Student: The target is a bacterial thioredoxin-like fold domain-containing protein: MTRIRLFTHPICQGCTEALALVEQLARSEPALEVEVISLATPRGRTMAQEAGVVVVPTLVVDGERFVGVPSWEELCTLVQRASRSGGAA

The starting design is a 68-residue minibinder: SSSDEEKLEKYKKIVRMLEEYLKNGLKIKSGGFSEKQVKLFEKSFPNEEEAREAYEIAKKAIKELEES

Where do they meet?

Tutor: The binder's first helix touches target Ile11. Its second lies against target Thr16, Leu19 and Glu23, while the following loop and third helix reach the target's Ser38 to Arg43 stretch. All structures and outcomes here are computed by a structural model, so they are plausible but unmeasured.

Student: Binder Phe41, in the second helix, rests on target Pro10. What does Phe41→Arg do?

Tutor: The model makes this candidate far less likely to bind and cannot place it reliably. A long, charged side chain probably suits this nonpolar spot poorly.

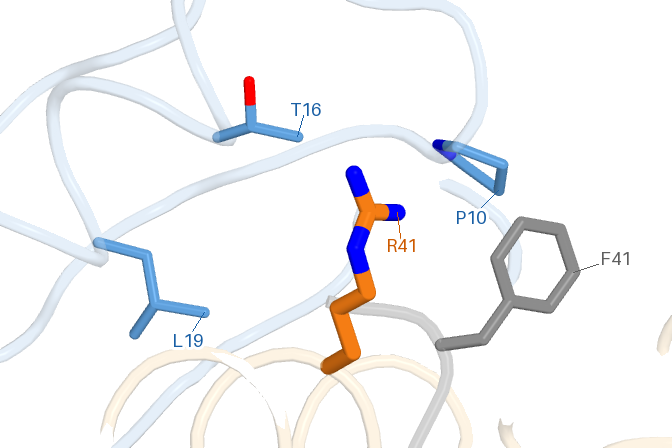
Phe41→Arg is overlaid on the parent's pose, with the old side chain gray, the new one orange and target Pro10, Thr16 and Leu19 blue. Throughout, dashed lines are the polar contacts of just the one model drawn; the text counts only contacts that most of the models share.

Student: What about Ile14→Leu/Glu35→Lys/Gln37→Glu/Ile57→Glu? Binder Ile14 touches target Ile11, Glu35 has no steady partner, Gln37 grazes target Thr16, and Ile57 meets target Pro42.

Tutor: Predicted binding is about as likely as before, so the parent sequence, our best so far, stays. Leu14 adds target Pro10, Glu57 forms a salt bridge with target Arg45, and binder Leu40 gains target Cys15. Extra contacts need not mean improvement.

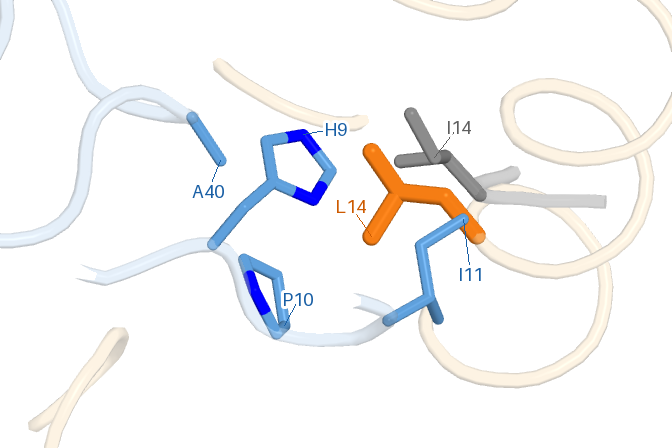
Ile14→Leu is shown with target His9, Pro10, Ile11 and Ala40.

Student: In the third helix, binder Ala54 sits against target Ala40. How does Ala54→Leu fare?

Tutor: Binding becomes much less likely by the model, with no dependable arrangement. The gap may fit a methyl group but little more.

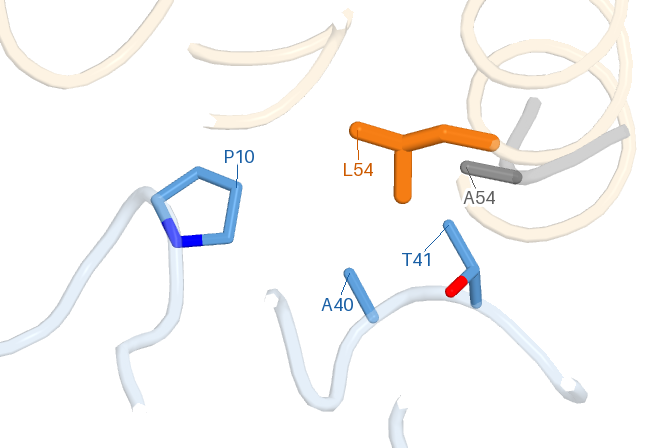
Ala54→Leu appears beside target Pro10, Ala40 and Thr41.

Student: Its neighbor Glu53 leans on target Pro42. And Glu53→Met?

Tutor: That candidate is less likely to bind, by the model, and its placement is uncertain. Perhaps this position favors a side chain that is also comfortable in water.

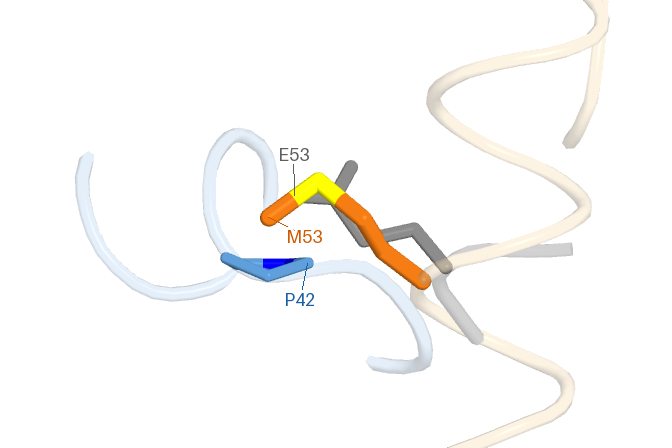
Glu53→Met is drawn with target Pro42.

Student: Next is Phe45→Val/Glu50→Arg/Glu53→Lys/Ile57→Val. The binder's loop residue Phe45 covers target Pro10, Ser38, Ala40 and Thr41, Glu50 pairs with target Arg43, and the other two touch target Pro42.

Tutor: The predicted chance of binding falls sharply, and no clear complex emerges. Losing the broad ring could hurt, as could putting positive charges near target arginines, but the effects cannot be separated.

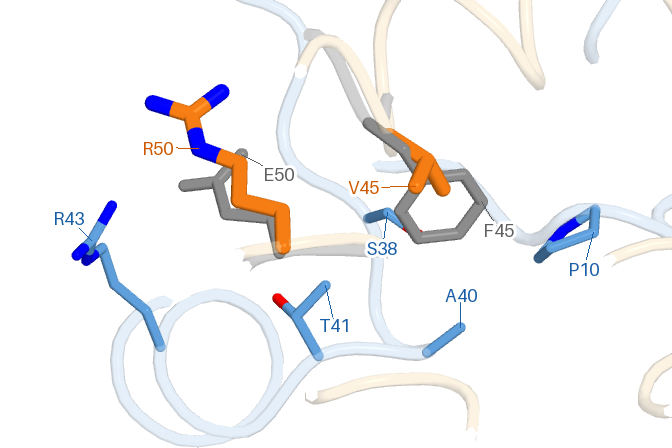
Phe45→Val and Glu50→Arg are overlaid on the parent's pose near target Pro10, Ser38, Ala40, Thr41 and Arg43.

Student: Binder Tyr21, in the first helix, has no lasting target contact. What follows from Tyr21→Leu?

Tutor: The model finds binding about equally likely, and the parent sequence stands. Leucine also stays clear of the target, which may explain the tolerance.

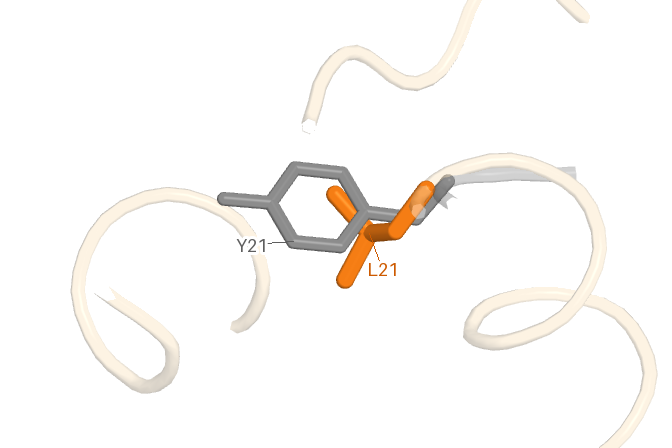
Tyr21→Leu is shown with the old binder laid onto the new pose and no target residue nearby.

Student: Binder Ser44 brushes Thr8, Val36 and Ser38 on the target's strands. What of Ser44→Thr?

Tutor: It is far less likely to bind, according to the model, which finds no convincing fit. Threonine adds only a methyl group, but branching near the backbone may crowd the strands or strain the end of the second helix.

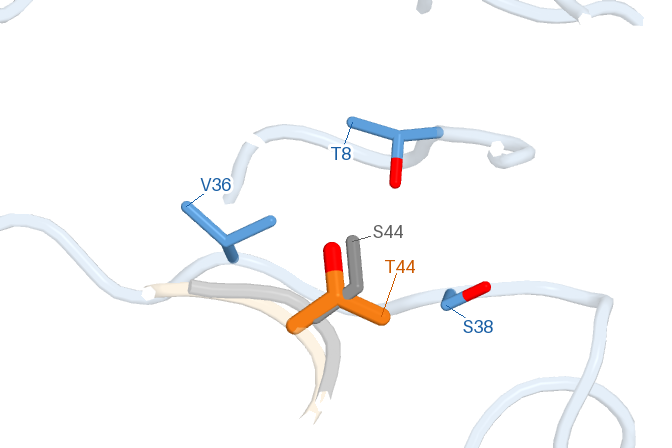
Ser44→Thr appears with target Thr8, Val36 and Ser38.

Student: And Leu40→Pro, where the binder's leucine nestles among target Thr8, Thr16 and Leu19?

Tutor: Modelled binding is much less likely, with no settled position. Proline lacks leucine's reach and a backbone hydrogen-bond donor, so it probably disrupts both the packing and the second helix.

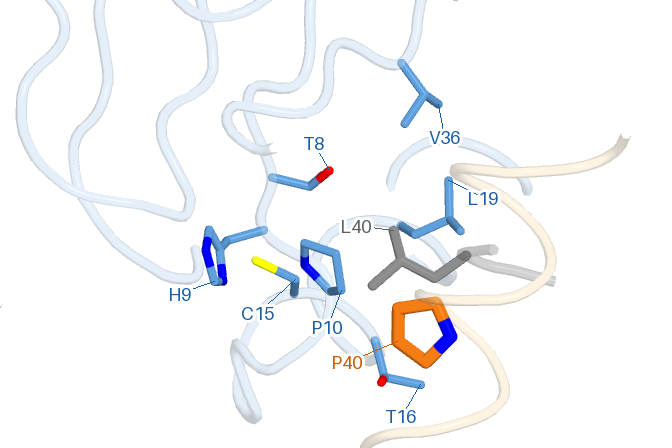
Leu40→Pro is drawn among target residues including Thr8, Thr16 and Leu19.

Student: What happens with Phe41→Val, replacing the binder ring on target Pro10?

Tutor: This candidate is far more likely to bind, by the model, and becomes the parent sequence. Val41 has no steady target contact and binder Ile14 loses target Ile11, so contacts don't explain the gain. Given the arginine result, a compact nonpolar residue may let the helices seat better.

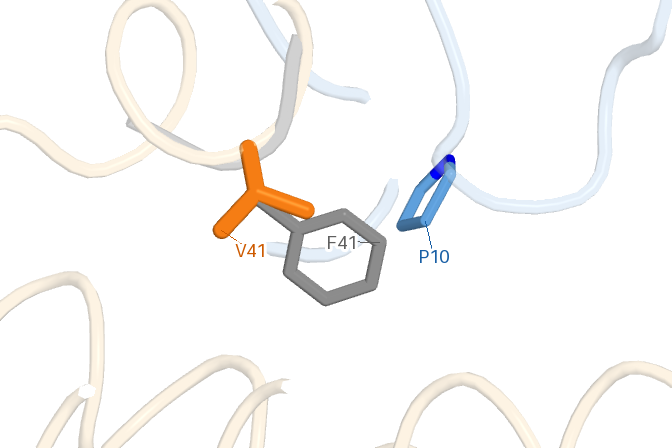
Phe41→Val is shown beside target Pro10.

Student: Binder Lys39 lies on target Leu19 and pairs with target Glu23. How about Lys39→Glu?

Tutor: The predicted likelihood of binding hardly moves, and Lys39 stays. Glu39 still touches Leu19, despite the like charge of nearby Glu23, suggesting that this salt bridge is dispensable.

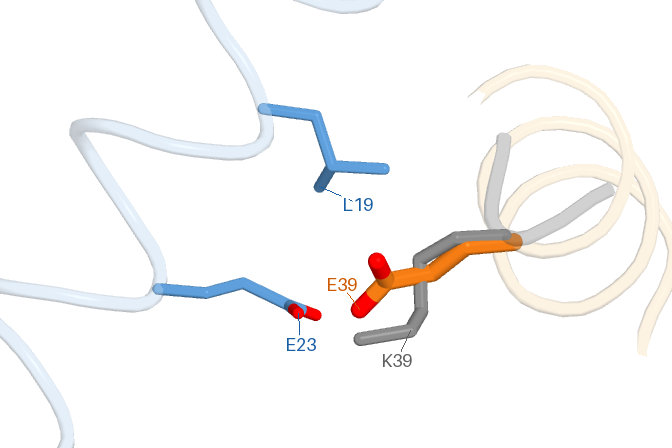
Lys39→Glu appears with target Leu19 and Glu23.

Student: In this parent sequence, binder Tyr11 touches target His9 and Ile11. What does Tyr11→Ile give?

Tutor: A large drop in the modelled chance of binding. The new side chain keeps target Ile11 but loses His9, probably because it cannot span the loop as the ring does.

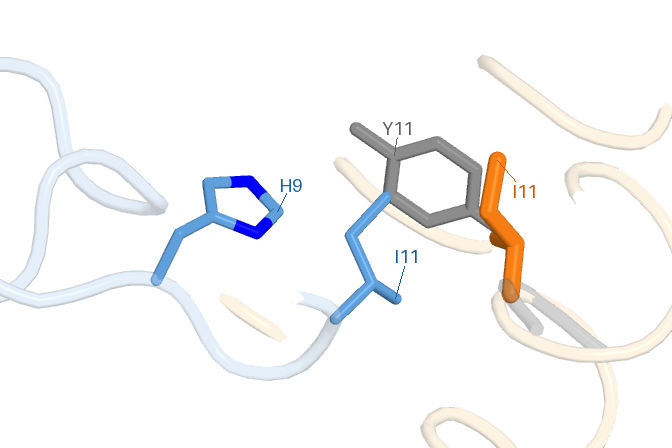
Tyr11→Ile is drawn against target His9 and Ile11.

Student: Consider Lys10→Phe/Tyr11→Trp/Glu53→Tyr/Ile57→Met. Binder Lys10 joins Tyr11 on target Ile11, Glu53 meets target Pro42, and Ile57 now touches target Ala40.

Tutor: By the model, binding is far less likely, and no reliable complex forms. Three bulkier aromatic residues may overcrowd the target's loops, though no single substitution can be blamed.

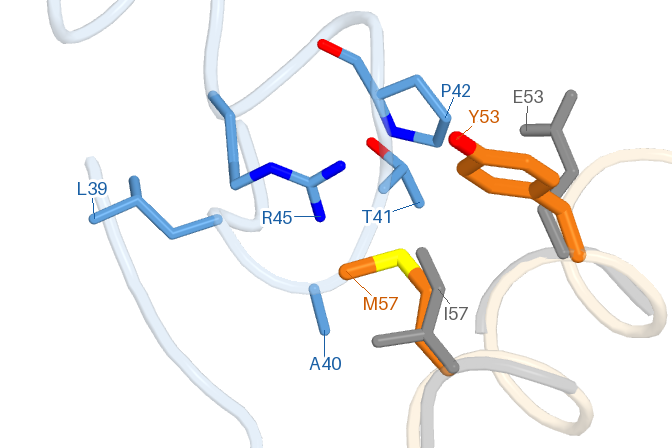
Glu53→Tyr and Ile57→Met are overlaid on the parent's pose near target Leu39, Ala40, Thr41, Pro42 and Arg45.

Student: Binder Ala54 now only grazes target Ala40. What does Ala54→Leu do in this setting?

Tutor: Again the model rates it much less likely to bind and cannot position it. A light contact apparently need not mean spare room.

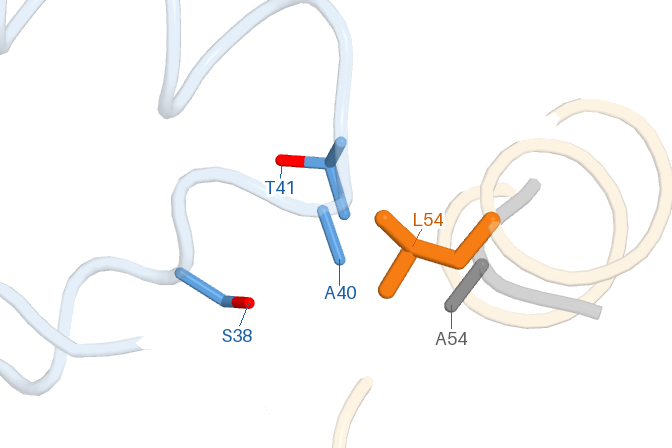
Ala54→Leu is overlaid on the parent's pose beside target Ser38, Ala40 and Thr41.

Student: And Lys10→Met/Tyr11→Phe/Gln37→Gly/Leu40→Lys? The first two sit on target Ile11, Gln37 now hydrogen-bonds to target Pro10's backbone, and Leu40 contacts target Thr8, Thr16 and Leu19.

Tutor: Its predicted chance of binding is far lower, with no trustworthy placement. Burying lysine's charge or loosening the helix with glycine could each contribute.

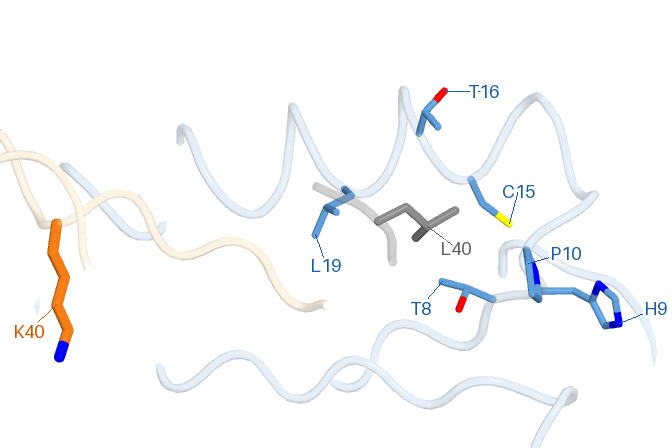
Leu40→Lys is overlaid on the parent's pose among target residues including Thr8, Thr16 and Leu19.

Student: What about Gln37→Asp/Phe45→Leu/Ala54→Leu/Ile57→Trp? Binder Gln37 and Phe45 engage target Pro10, while Phe45, Ala54 and Ile57 gather around target Ala40.

Tutor: The model judges it far less likely to bind. Asp37 hydrogen-bonds to target Thr16, Leu45 and Leu54 meet target Pro10, and Trp57 reaches target Ile11. Elsewhere, contacts rearrange, with binder Tyr11 losing target His9 and Glu53 losing target Pro42. The binder seems to slide off the loop around target Ala40.

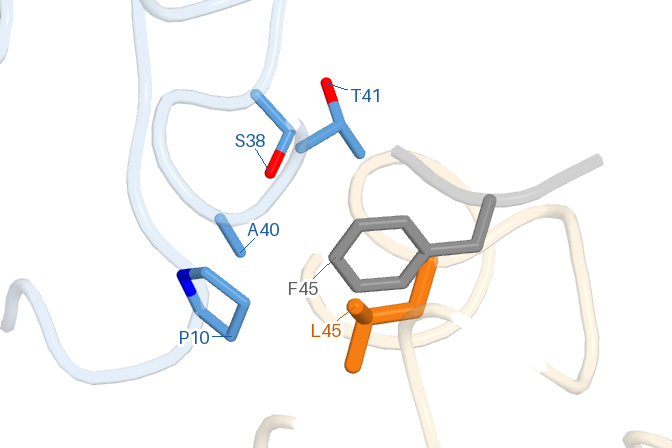
Phe45→Leu appears with target Pro10, Ser38, Ala40 and Thr41.

Student: Take Lys36→Thr/Lys39→Met/Leu40→Val/Ala54→Leu. The first three line the target helix bearing Thr16, Leu19 and Glu23, and Ala54 skims target Ala40.

Tutor: Binding is much less likely in the prediction, and the arrangement is unresolved. Ala54→Leu does comparable harm alone, so we learn little about the others.

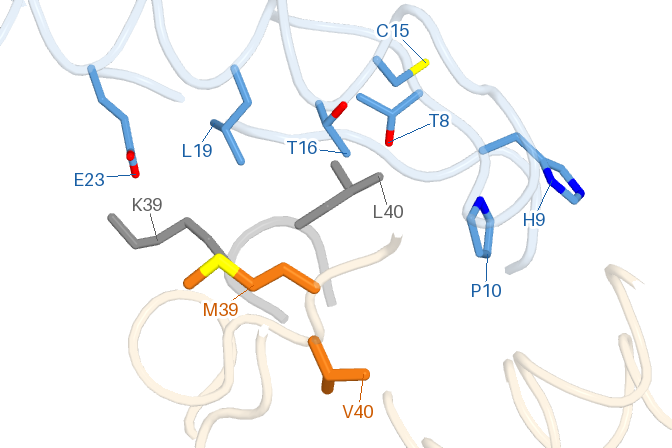
Lys39→Met and Leu40→Val are overlaid on the parent's pose near target residues including Thr16, Leu19 and Glu23.

Student: Ser2, in the binder's opening loop, has no regular target partner. How does Ser2→Leu turn out?

Tutor: It is more likely to bind, by the model, and joins Val41 in the parent sequence. Leu2 brushes target Ile11 and Gln13. It may add some nonpolar cover, though such faint contact is a thin explanation.

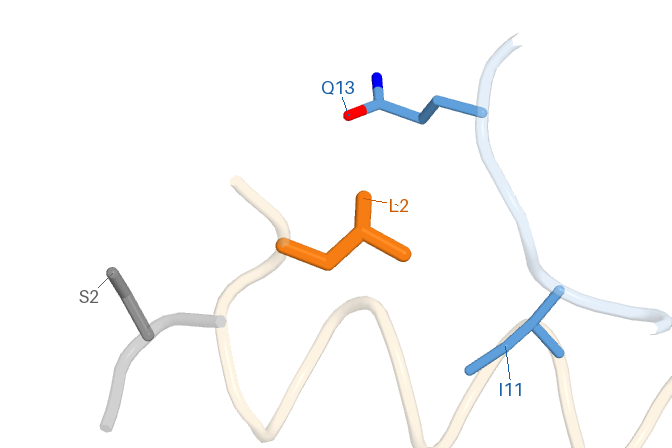
Ser2→Leu is shown near target Ile11 and Gln13, with the old binder laid onto the new pose.

Student: Binder Lys43 rests on target Leu19 and Val36 and pairs with target Glu23. What about Lys43→Arg?

Tutor: The modelled chance of binding is essentially level, so the parent sequence is unchanged. Arginine keeps those contacts and adds a hydrogen bond to target Val34's backbone, which may merely replace one to water.

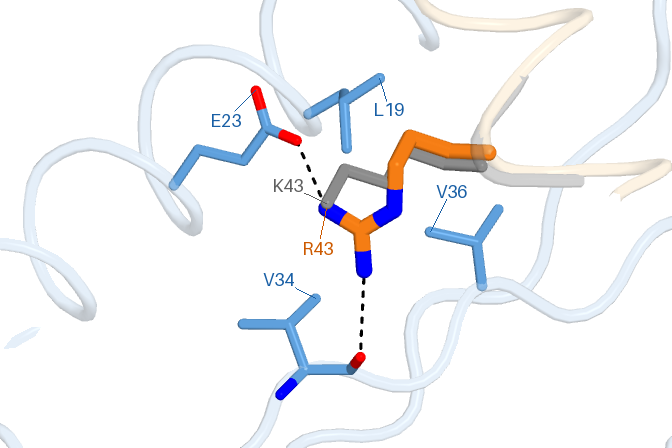
Lys43→Arg is drawn with target Leu19, Glu23, Val34 and Val36.

Student: And Ile14→Val/Gln37→Asp/Lys43→Arg/Ile57→Asp? Here binder Ile14 touches target Pro10, Gln37 bonds to that proline's backbone, Lys43 has the same partners, and Ile57 meets target Thr41.

Tutor: The model finds this candidate more likely to bind, and all four substitutions carry forward. Val14 keeps Pro10, Asp37 gives up the backbone bond and grazes target Thr16, and binder Arg43 again reaches target Val34. Asp57 touches target Ala40 and forms a salt bridge with target Arg45. Charge matching may help, but the candidate with Glu57 makes that bridge without improving, and Lys43→Arg alone is neutral, so the credit belongs to the set.

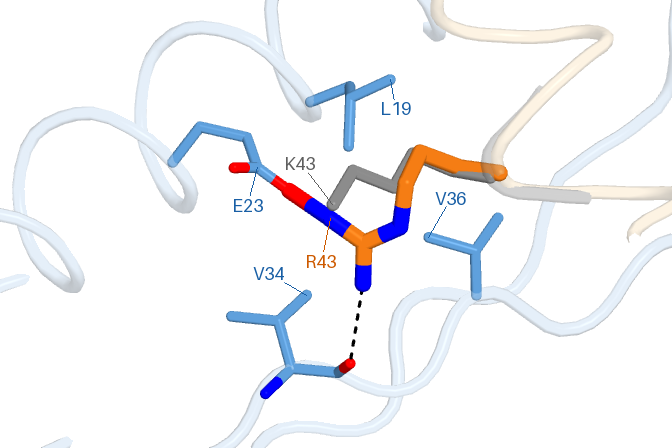
Lys43→Arg appears in this candidate beside target Leu19, Glu23, Val34 and Val36.

Student: Which design is best overall?

Tutor: The one carrying Ser2→Leu/Ile14→Val/Gln37→Asp/Phe41→Val/Lys43→Arg/Ile57→Asp. By the model, it is far more likely to bind than the start, and its interface is confidently predicted.

Its sequence is: SLSDEEKLEKYKKVVRMLEEYLKNGLKIKSGGFSEKDVKLVERSFPNEEEAREAYEDAKKAIKELEES

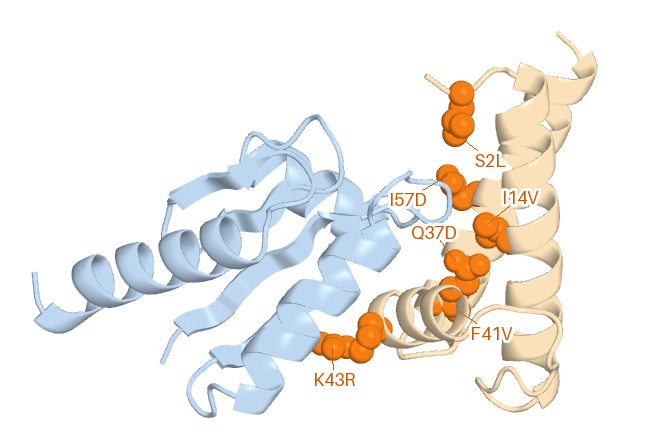
The final complex shows the target in pale blue and the binder in pale orange, with side chains that differ from the start as orange spheres.

Student: So what does this target want from a binder?

Tutor: The predictions favor aromatic Tyr11 across target His9 and Ile11, nonpolar Leu40 among target Thr8, Thr16 and Leu19, and Phe45 spanning target Pro10, Ser38, Ala40 and Thr41, although Phe45 is never changed alone. Compact, nonpolar Val41 gives the largest predicted gain, and Leu2 helps too. Around these, the favored binder offers a positive residue at 43 to target Glu23, a negative one at 57 to target Arg45, and Glu53 to target Pro42.

The predictions also favor keeping binder Ser44 and Ala54 small. They argue against arginine at 41, proline at 40, methionine at 53 and losing the ring at 11.